User: Here are a Staphylococcus DUF1798 domain-containing protein and an antibody Fv, each chain numbered sequentially rather than by an antibody scheme.

Target: MTERPFQQLLADISEVESRYIAAREGQQYDFNNDIVPFVGQIDAHLTQTEQATQQFIAQRERIETLLKTLSVSCHDARTSKKQFYDQLKTIKHDIMTIMQ

Starting design: VH: QVQLVQSGAEVKKPGSSVKVSCKASGYDIDDDNVNWVRQAPGQGLEWMGWIDADNGFTYYNPKFKGRVTITADKSTSTAYMELSSLRSEDTAVYYCARDDDDAIGAYWGQGTTVTVSS VL: DIVMTQSPDSLAVSLGERATINCRSSQSLDDLYGFRYLEWYQQKPGQPPKLLIYKTSNRRSGVPDRFSGSGSGTDFTLTISSLQAEDVAVYYCFHTFGYQDTFGGGTKVEIK

The predicted pose of the binder on its target:
Amino acid sequence: MTERPFQQLLADISEVESRYIAAREGQQYDFNNDIVPFVGQIDAHLTQTEQATQQFIAQRERIETLLKTLSVSCHDARTSKKQFYDQLKTIKHDIMTIMQ
Amino acid sequence: QVQLVQSGAEVKKPGSSVKVSCKASGYDIDDDNVNWVRQAPGQGLEWMGWIDADNGFTYYNPKFKGRVTITADKSTSTAYMELSSLRSEDTAVYYCARDDDDAIGAYWGQGTTVTVSS
Amino acid sequence: DIVMTQSPDSLAVSLGERATINCRSSQSLDDLYGFRYLEWYQQKPGQPPKLLIYKTSNRRSGVPDRFSGSGSGTDFTLTISSLQAEDVAVYYCFHTFGYQDTFGGGTKVEIK
Repeated sequence: MTERPFQQLLADISEVESRYIAAREGQQYDFNNDIVPFVGQIDAHLTQTEQATQQFIAQRERIETLLKTLSVSCHDARTSKKQFYDQLKTIKHDIMTIMQ
Repeated sequence: QVQLVQSGAEVKKPGSSVKVSCKASGYDIDDDNVNWVRQAPGQGLEWMGWIDADNGFTYYNPKFKGRVTITADKSTSTAYMELSSLRSEDTAVYYCARDDDDAIGAYWGQGTTVTVSS
Repeated sequence: DIVMTQSPDSLAVSLGERATINCRSSQSLDDLYGFRYLEWYQQKPGQPPKLLIYKTSNRRSGVPDRFSGSGSGTDFTLTISSLQAEDVAVYYCFHTFGYQDTFGGGTKVEIK
């Protein structure tokens, strides 16, 4: 199993958090120029993880569901802080479980 | 239960300012975002802006172009909306609304009638 | 700027019949991965608005199951499957994503 696709997801999570912090501080994002390309990049990285392992199906499904959600909602200052960080923690935990 | 209680009705002259308060009480609200919405007589709802009460950052409808100021005091669970340079067109009911995890207008205040008469 | 256009402006429906309210956005609200930031509100005379539907199709707790929301892209619908007397109100759609929050013009629902 190569760990590089999951290491890329950890970098993606850092960028997701950075975008959310900026959104809460007044950063406005353009849907077509900022949001769509970022979501597409996250989707491509998630697809690469499907080829890295056939194990951890439940963790990989949860990562995909939550990270797709956050890749959009991190651009919205109205996204709940508690919900955002709880979901981010869950994704981080699942990635670390896979990479052990 | 969550309650949002707004300050009482106001009668104002053109060119003056009004400041409406919105106090939250009840069980914990998970989100600190407070929205302000107004409704002129016989008209629809118009979003004015909102504040993140945690960090004080604000977002305004550009239609009001610097006439609206939204503030919050976390220690009293109270948000304020101030509208300056009042005109007769500003006669409306002013509502506060608070977010939760589901939606922007999860909880609404009772409304505050502001009448601007010459 | 996103403009939300509701139709019809008013609607008269017999008790027990279906009421259908449409909301159209000036730009596509097609969500990425199922995010739809469209809400529906009910407002009765002299009362504040009340949330009915969030994220296009999710019914708020305590809202009767005769209320349903649907749609995607630019076209969204609120349906009341069997109109009751207490459903006489003005209904508003509301878009909330990015920095622009916008209400539709409202649809008044009356008993025929």

How does the Fv sit on the target?

Reply: It has no reliably placed position, so no contacts can be assigned. All structures and binding effects here are computed, not measured, and may be mistaken. The starting design is our initial baseline, the best design so far against which replacements are compared.

User: Is predicted binding preserved, improved, or reduced following heavy D54Y in CDR-H2?

Reply: Reduced, in the prediction. The Fv's position stays uncertain, so contacts cannot explain the drop.

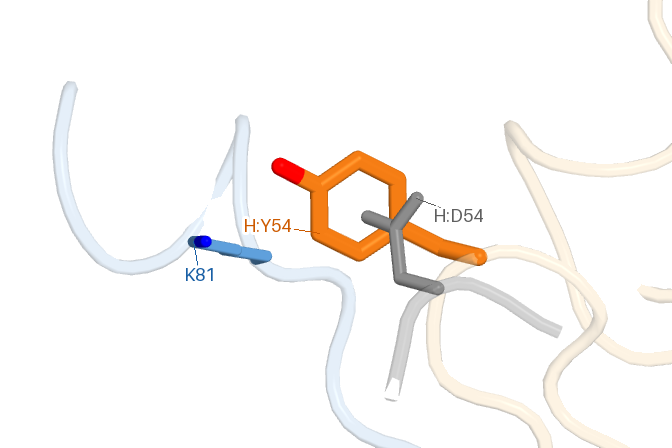
Heavy D54Y with target K81, showing the old side chain in gray, the new in orange and the target residue in blue. Here and below, any dashes link polar atoms that lie close in one sampled model; some don't hold up in repeat predictions, and the text doesn't count them.

User: Does heavy D54R, together with light F97Y in CDR-L3, raise, lower, or preserve predicted binding?

Reply: The pair is predicted to lower it. There is still no dependable placement, and neither replacement can be singled out.

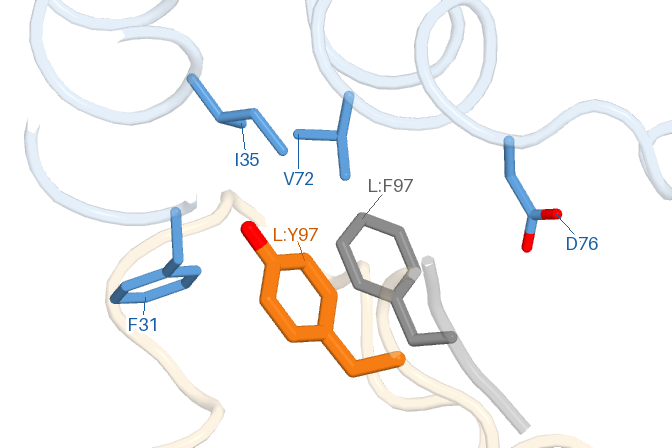
Light F97Y with target F31, I35, V72 and D76.

User: Would heavy D30I in CDR-H1 be expected to bind any differently from the baseline?

Reply: No, essentially no differently in the prediction, and the baseline stays. The isoleucine only grazes target K81, perhaps too lightly to matter.

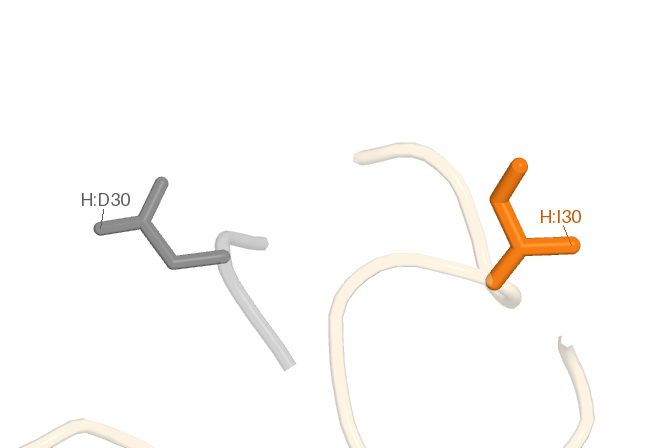
Heavy D30I, with the old binder laid onto the new pose and no target residue near enough to draw.

User: Is predicted binding preserved, improved, or reduced following heavy I104S in CDR-H3?

Reply: Predicted binding is reduced. Serine is smaller and more polar than isoleucine, but neither design settles into a position that would show why this matters.

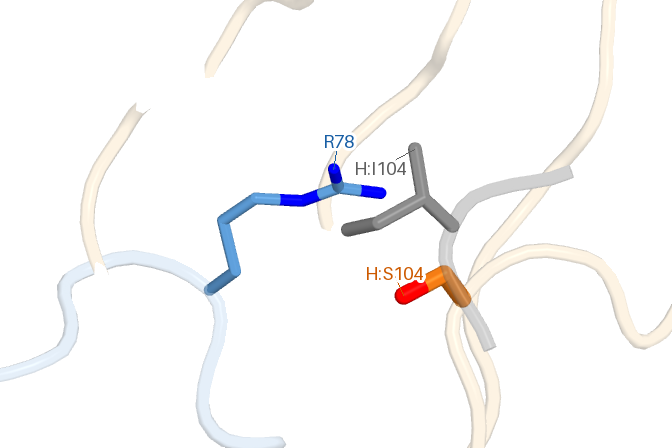
Heavy I104S with target R78.

User: Take heavy D101E in CDR-H3 with light D30E in CDR-L1. Do they raise, lower, or preserve predicted binding?

Reply: They raise it greatly in the prediction, and this design becomes the baseline. The Fv now has a defined position. Heavy E101 makes a backbone hydrogen bond to target S80 and a salt bridge with K82, though it also lies near the target's like-charged D86. Light E30 has no consistent contact. Glutamate's extra reach may help the heavy residue meet the lysine, but the replacements are not tested separately.

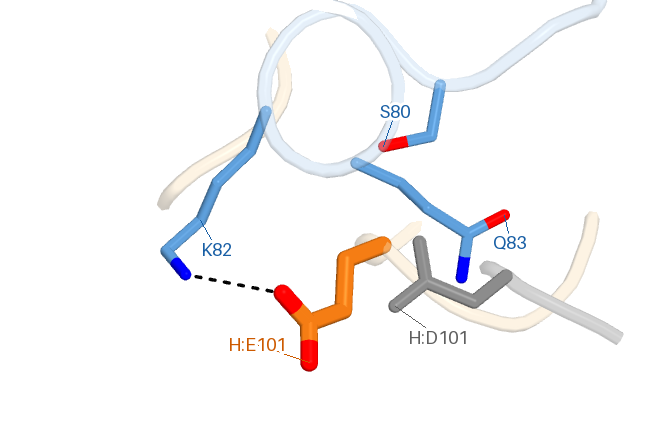
Heavy D101E with target S80, K82 and Q83.

User: Heavy D54 now forms a salt bridge with target K81, and heavy I104 rests against target R78. Would heavy D54N with heavy I104K bind any differently?

Reply: Yes, far more weakly as modelled, and the defined placement disappears. Asparagine removes a negative charge beside a lysine, while the new lysine brings positive charge toward an arginine. Either could be responsible.

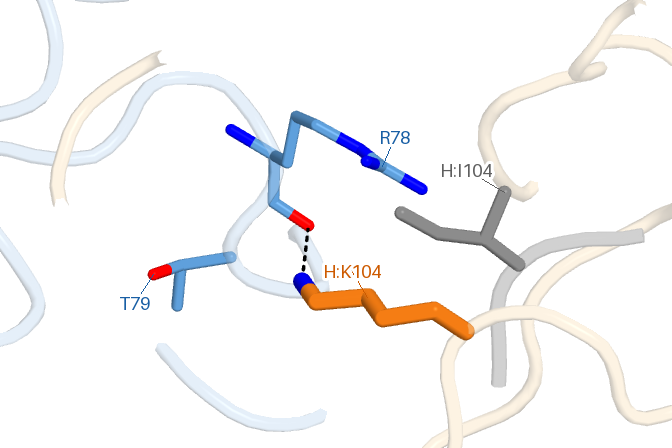
Heavy I104K with target R78 and T79.

User: Is predicted binding preserved, improved, or reduced when heavy D54Y alone replaces that partner of target K81?

Reply: Sharply reduced, by the prediction, with no reliable placement. This baseline probably depends on the salt bridge, which tyrosine cannot make.

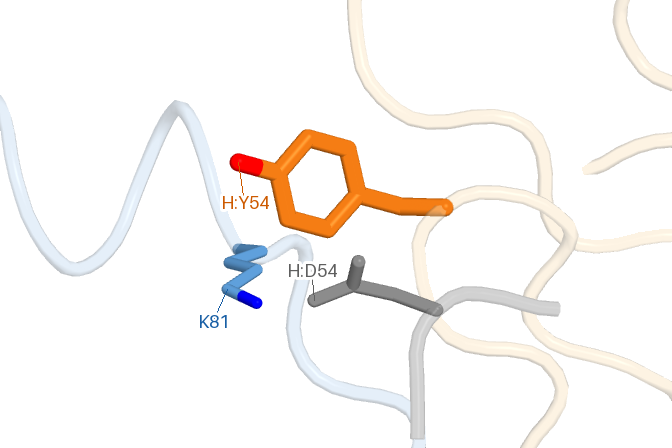
Heavy D54Y with target K81.

User: Heavy I104 lies against target R78, while light T96 in CDR-L3 just brushes target D76 and R78. Does heavy I104N with light T96G raise, lower, or preserve predicted binding?

Reply: It lowers predicted binding greatly, leaving the position unresolved. Asparagine may sacrifice nonpolar packing along the arginine, and glycine may loosen the light loop, but their effects cannot be separated.

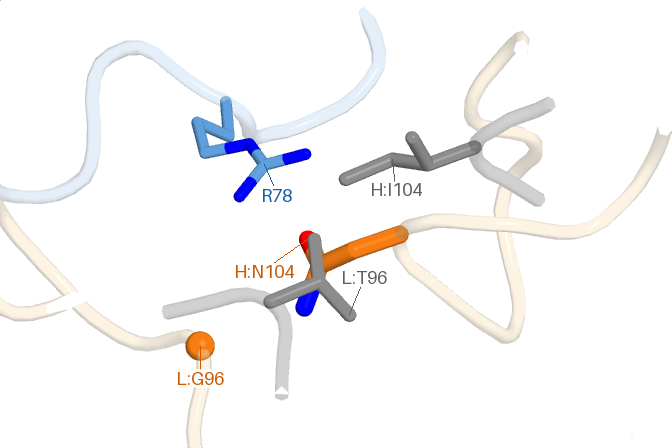
Heavy I104N and light T96G with target R78.

User: Heavy W50 in CDR-H2 sits against target A77 and R78, and light F97 against target D76. Would heavy W50E with light F97N bind any differently?

Reply: Yes, much more weakly in the prediction, and without a settled position. Both replacements trade broad aromatic surfaces for smaller polar groups. Lost packing is a plausible cause, which an added acid near R78 apparently cannot offset.

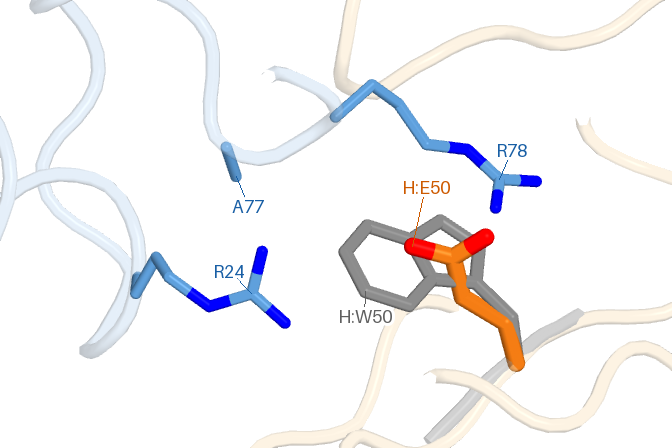
Heavy W50E laid onto the earlier design's pose, with target R24, A77 and R78.

User: Light D101 in CDR-L3 forms a salt bridge with target R78. Is predicted binding preserved, improved, or reduced following light D101I?

Reply: Reduced, as computed. Isoleucine hardly reaches the arginine and cannot pair with its charge, which suggests that the salt bridge matters.

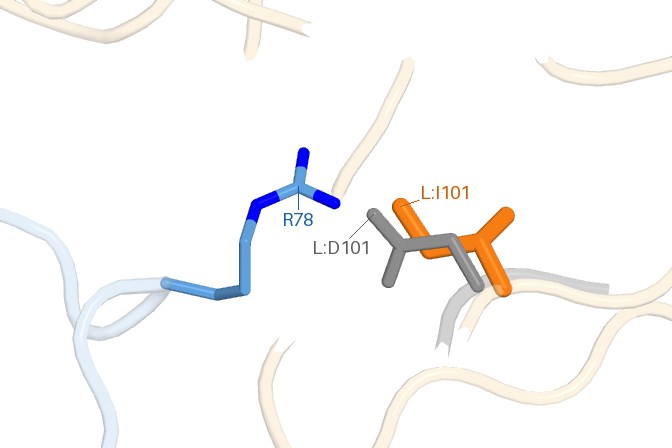
Light D101I with target R78.

User: Light Y33 in CDR-L1 nestles against target V39, K68 and V72. Does light Y33N raise, lower, or preserve predicted binding?

Reply: It is expected to lower it. Asparagine keeps contact with V72 and hydrogen-bonds to the K68 backbone, but gives up V39. Heavy Y59 also loses its hydrogen bond to the target A23 backbone and its packing with target A77. The cost may reflect these distant losses as well as the missing ring.

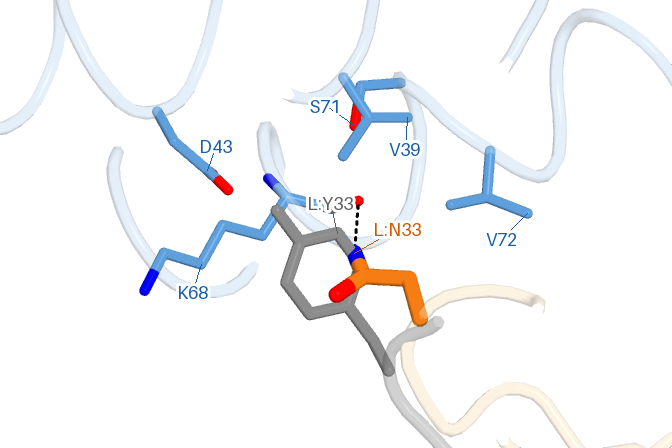
Light Y33N with target V39, D43, K68, S71 and V72.

User: Heavy D52 in CDR-H2 makes salt bridges with target R24 and K81, while light Y37 in CDR-L1 has no persistent target contact. Would heavy D52E with light Y37N bind any differently?

Reply: Yes, more weakly as modelled. The Fv shifts, and heavy E52 keeps only the R24 bridge. Heavy F57 gains packing against R24, but heavy N33 and N55 lose their hydrogen bonds to that residue, and heavy D54 loses its K81 bridge. The longer acid may fit this network poorly, though the light replacement could also contribute.

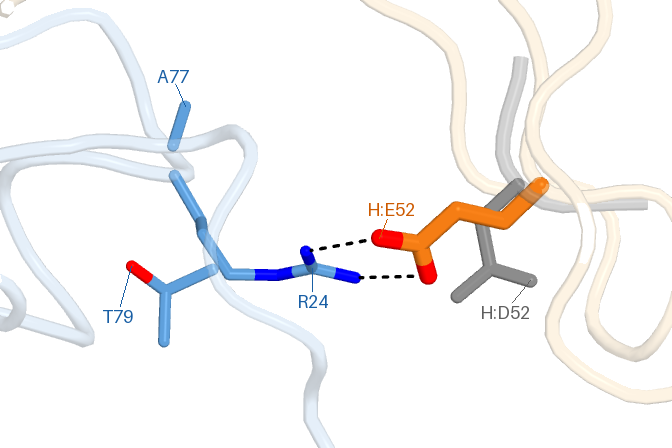
Heavy D52E with target R24, A77 and T79, the old binder laid onto the new pose.

User: At that same light position, is predicted binding preserved, improved, or reduced following Y37D alone?

Reply: Greatly reduced in the prediction, and the placement becomes uncertain. Direct contacts do not explain this. The tyrosine may support neighbouring loops, or the new acid may repel target D76.

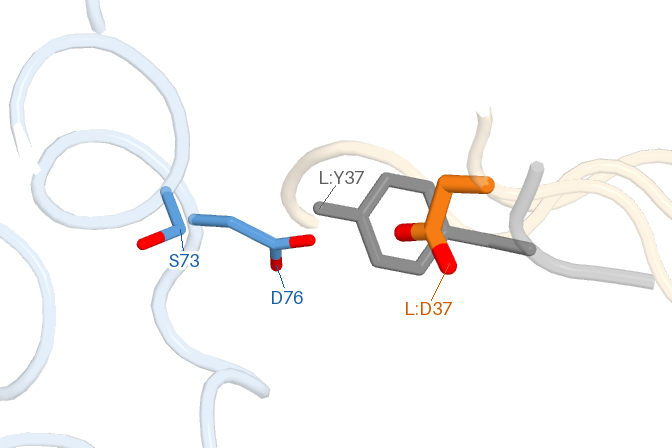
Light Y37D with target S73 and D76.

User: Heavy D30 rests on target K82, and heavy N55 in CDR-H2 hydrogen-bonds to the target R24 backbone. Do heavy D30I and N55D together raise, lower, or preserve predicted binding?

Reply: They raise predicted binding, and both enter the baseline. Heavy I30 still rests on K82, while heavy D55 forms salt bridges with target R24 and K81 and lies against K81.

The Fv shifts. Heavy D31 gains a salt bridge with K82 and a backbone hydrogen bond to target Q83, and heavy N33 moves its hydrogen bond from R24 to the target R78 backbone. Heavy D52 and D54 lose their K81 bridges. An acid between two basic residues plausibly helps, but neither replacement is isolated on this baseline.

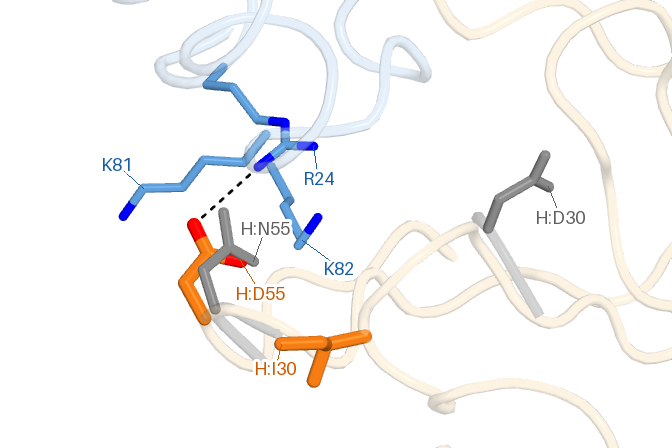
Heavy N55D and D30I with target R24, K81 and K82, the old binder laid onto the new pose.

User: Heavy D55 holds those bridges, and light L32 in CDR-L1 contacts target F31, V36 and V72. Would heavy D55W with light L32I bind any differently?

Reply: Yes, far more weakly, according to the prediction. Tryptophan lies against target R24 and K81 without pairing their charges, and isoleucine retains only F31. As the Fv moves, heavy D54 regains its K81 bridge and heavy F57 meets target E25, but heavy I30 and D31 lose their interactions with the target's K82–Q83 stretch. Lost charge pairing and poorer hydrophobic fit could both contribute.

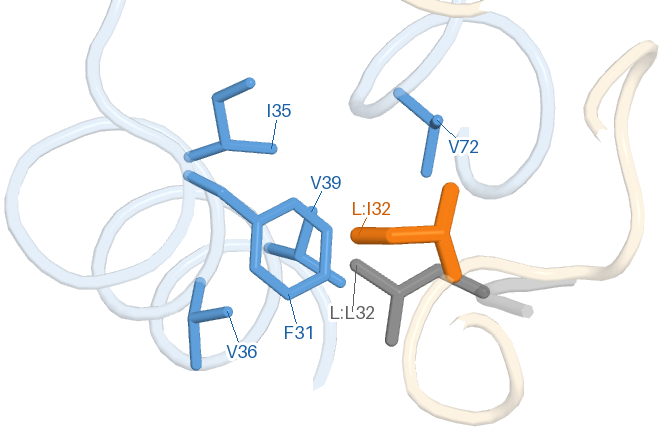
Light L32I with target F31, I35, V36, V39 and V72.

User: Light Y33 now hydrogen-bonds to target D43, besides contacting V39, K68 and V72. Is predicted binding preserved, improved, or reduced following light Y33N on this baseline?

Reply: Roughly preserved, as computed, and the baseline keeps its tyrosine. Asparagine only skims those residues and target S71, and light Y99 loses its packing against target G26. The contacts do not explain the tolerance, although the revised heavy-chain interface may make this ring less necessary.

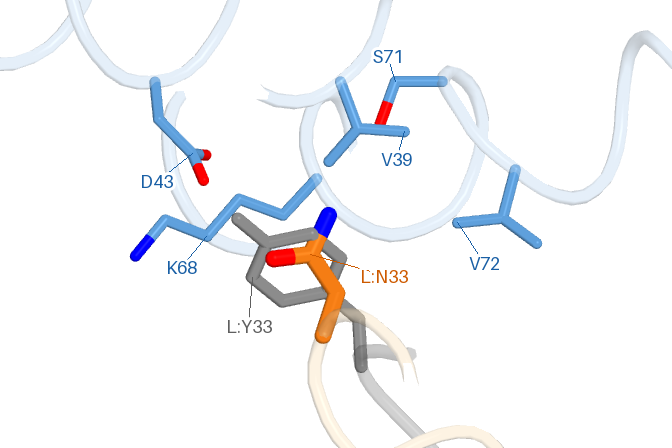
Light Y33N with target V39, D43, K68, S71 and V72.

User: Heavy D54 now only brushes target K81 and K82. Does heavy D54Y raise, lower, or preserve predicted binding here?

Reply: It raises predicted binding and is carried forward. Tyrosine lies against both lysines, whose long hydrocarbon stems suit an aromatic ring. With heavy D55 pairing with K81, position 54 is probably free to trade charge for packing. Both earlier backgrounds lack that neighbouring acid.

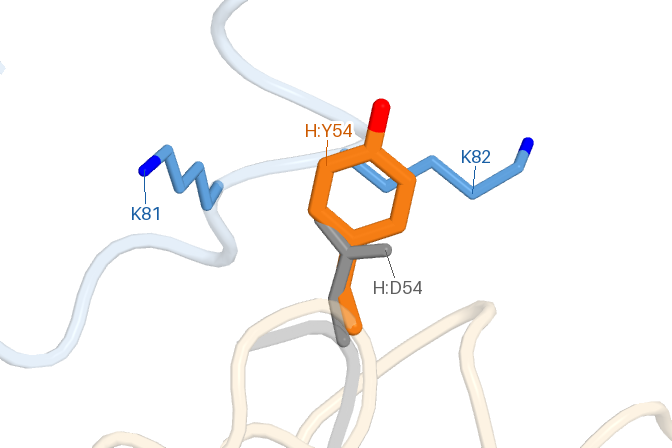
Heavy D54Y with target K81 and K82.

User: Which design is best overall?

Reply: The one carrying heavy D30I, D54Y, N55D and D101E with light D30E. Its predicted binding is far better than the start's, and its interface is modelled with confidence.

Final design: VH: QVQLVQSGAEVKKPGSSVKVSCKASGYDIIDDNVNWVRQAPGQGLEWMGWIDAYDGFTYYNPKFKGRVTITADKSTSTAYMELSSLRSEDTAVYYCARDDEDAIGAYWGQGTTVTVSS VL: DIVMTQSPDSLAVSLGERATINCRSSQSLEDLYGFRYLEWYQQKPGQPPKLLIYKTSNRRSGVPDRFSGSGSGTDFTLTISSLQAEDVAVYYCFHTFGYQDTFGGGTKVEIK

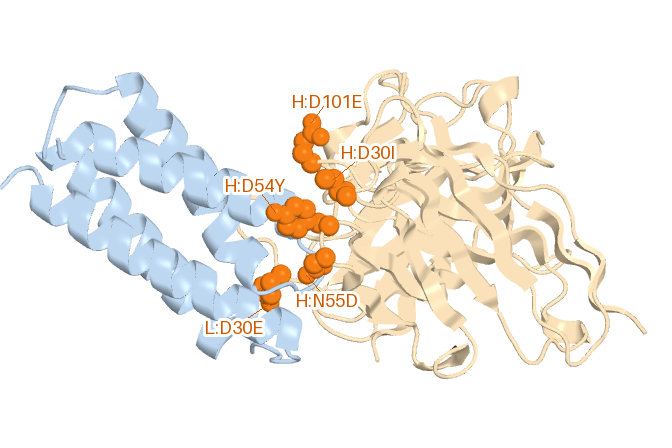
The whole final complex, with the target pale blue, the binder pale orange and side chains that differ from the start as orange spheres.

User: What does this target want from a binder?

Reply: The predictions favor well-placed acids facing the target's basic residues, with nonpolar packing alongside. Target R78 pairs with heavy D99 and light D101, hydrogen-bonds with heavy N33 and N35, and lies against heavy W50 and I104. Target R24 pairs with heavy D52 and D55, K81 with heavy D55, and K82 with heavy D31. Heavy I30, Y54 and F57 add packing around those basic side chains.

A more hydrophobic target patch, including F31, I35, V39 and V72, suits the leucine and aromatic rings of light L32, Y33, F35 and F97, although the Y33 ring appears dispensable in one background. Light Y99 adds packing and a hydrogen bond to the target A23 backbone. The glutamates at heavy 101 and light 30 are favored as a pair, though only light E30, against target F31, features among the final contacts.

The predictions argue against removing the acid at light 101, putting polar residues at heavy 104, or replacing light Y37 with aspartate. Replacements at heavy W50, D52 and D55 and light L32 and F97 also fare poorly, but only paired changes support that caution. At heavy 54, tyrosine is favored only in the background where heavy D55 supplies the charge partner for target K81.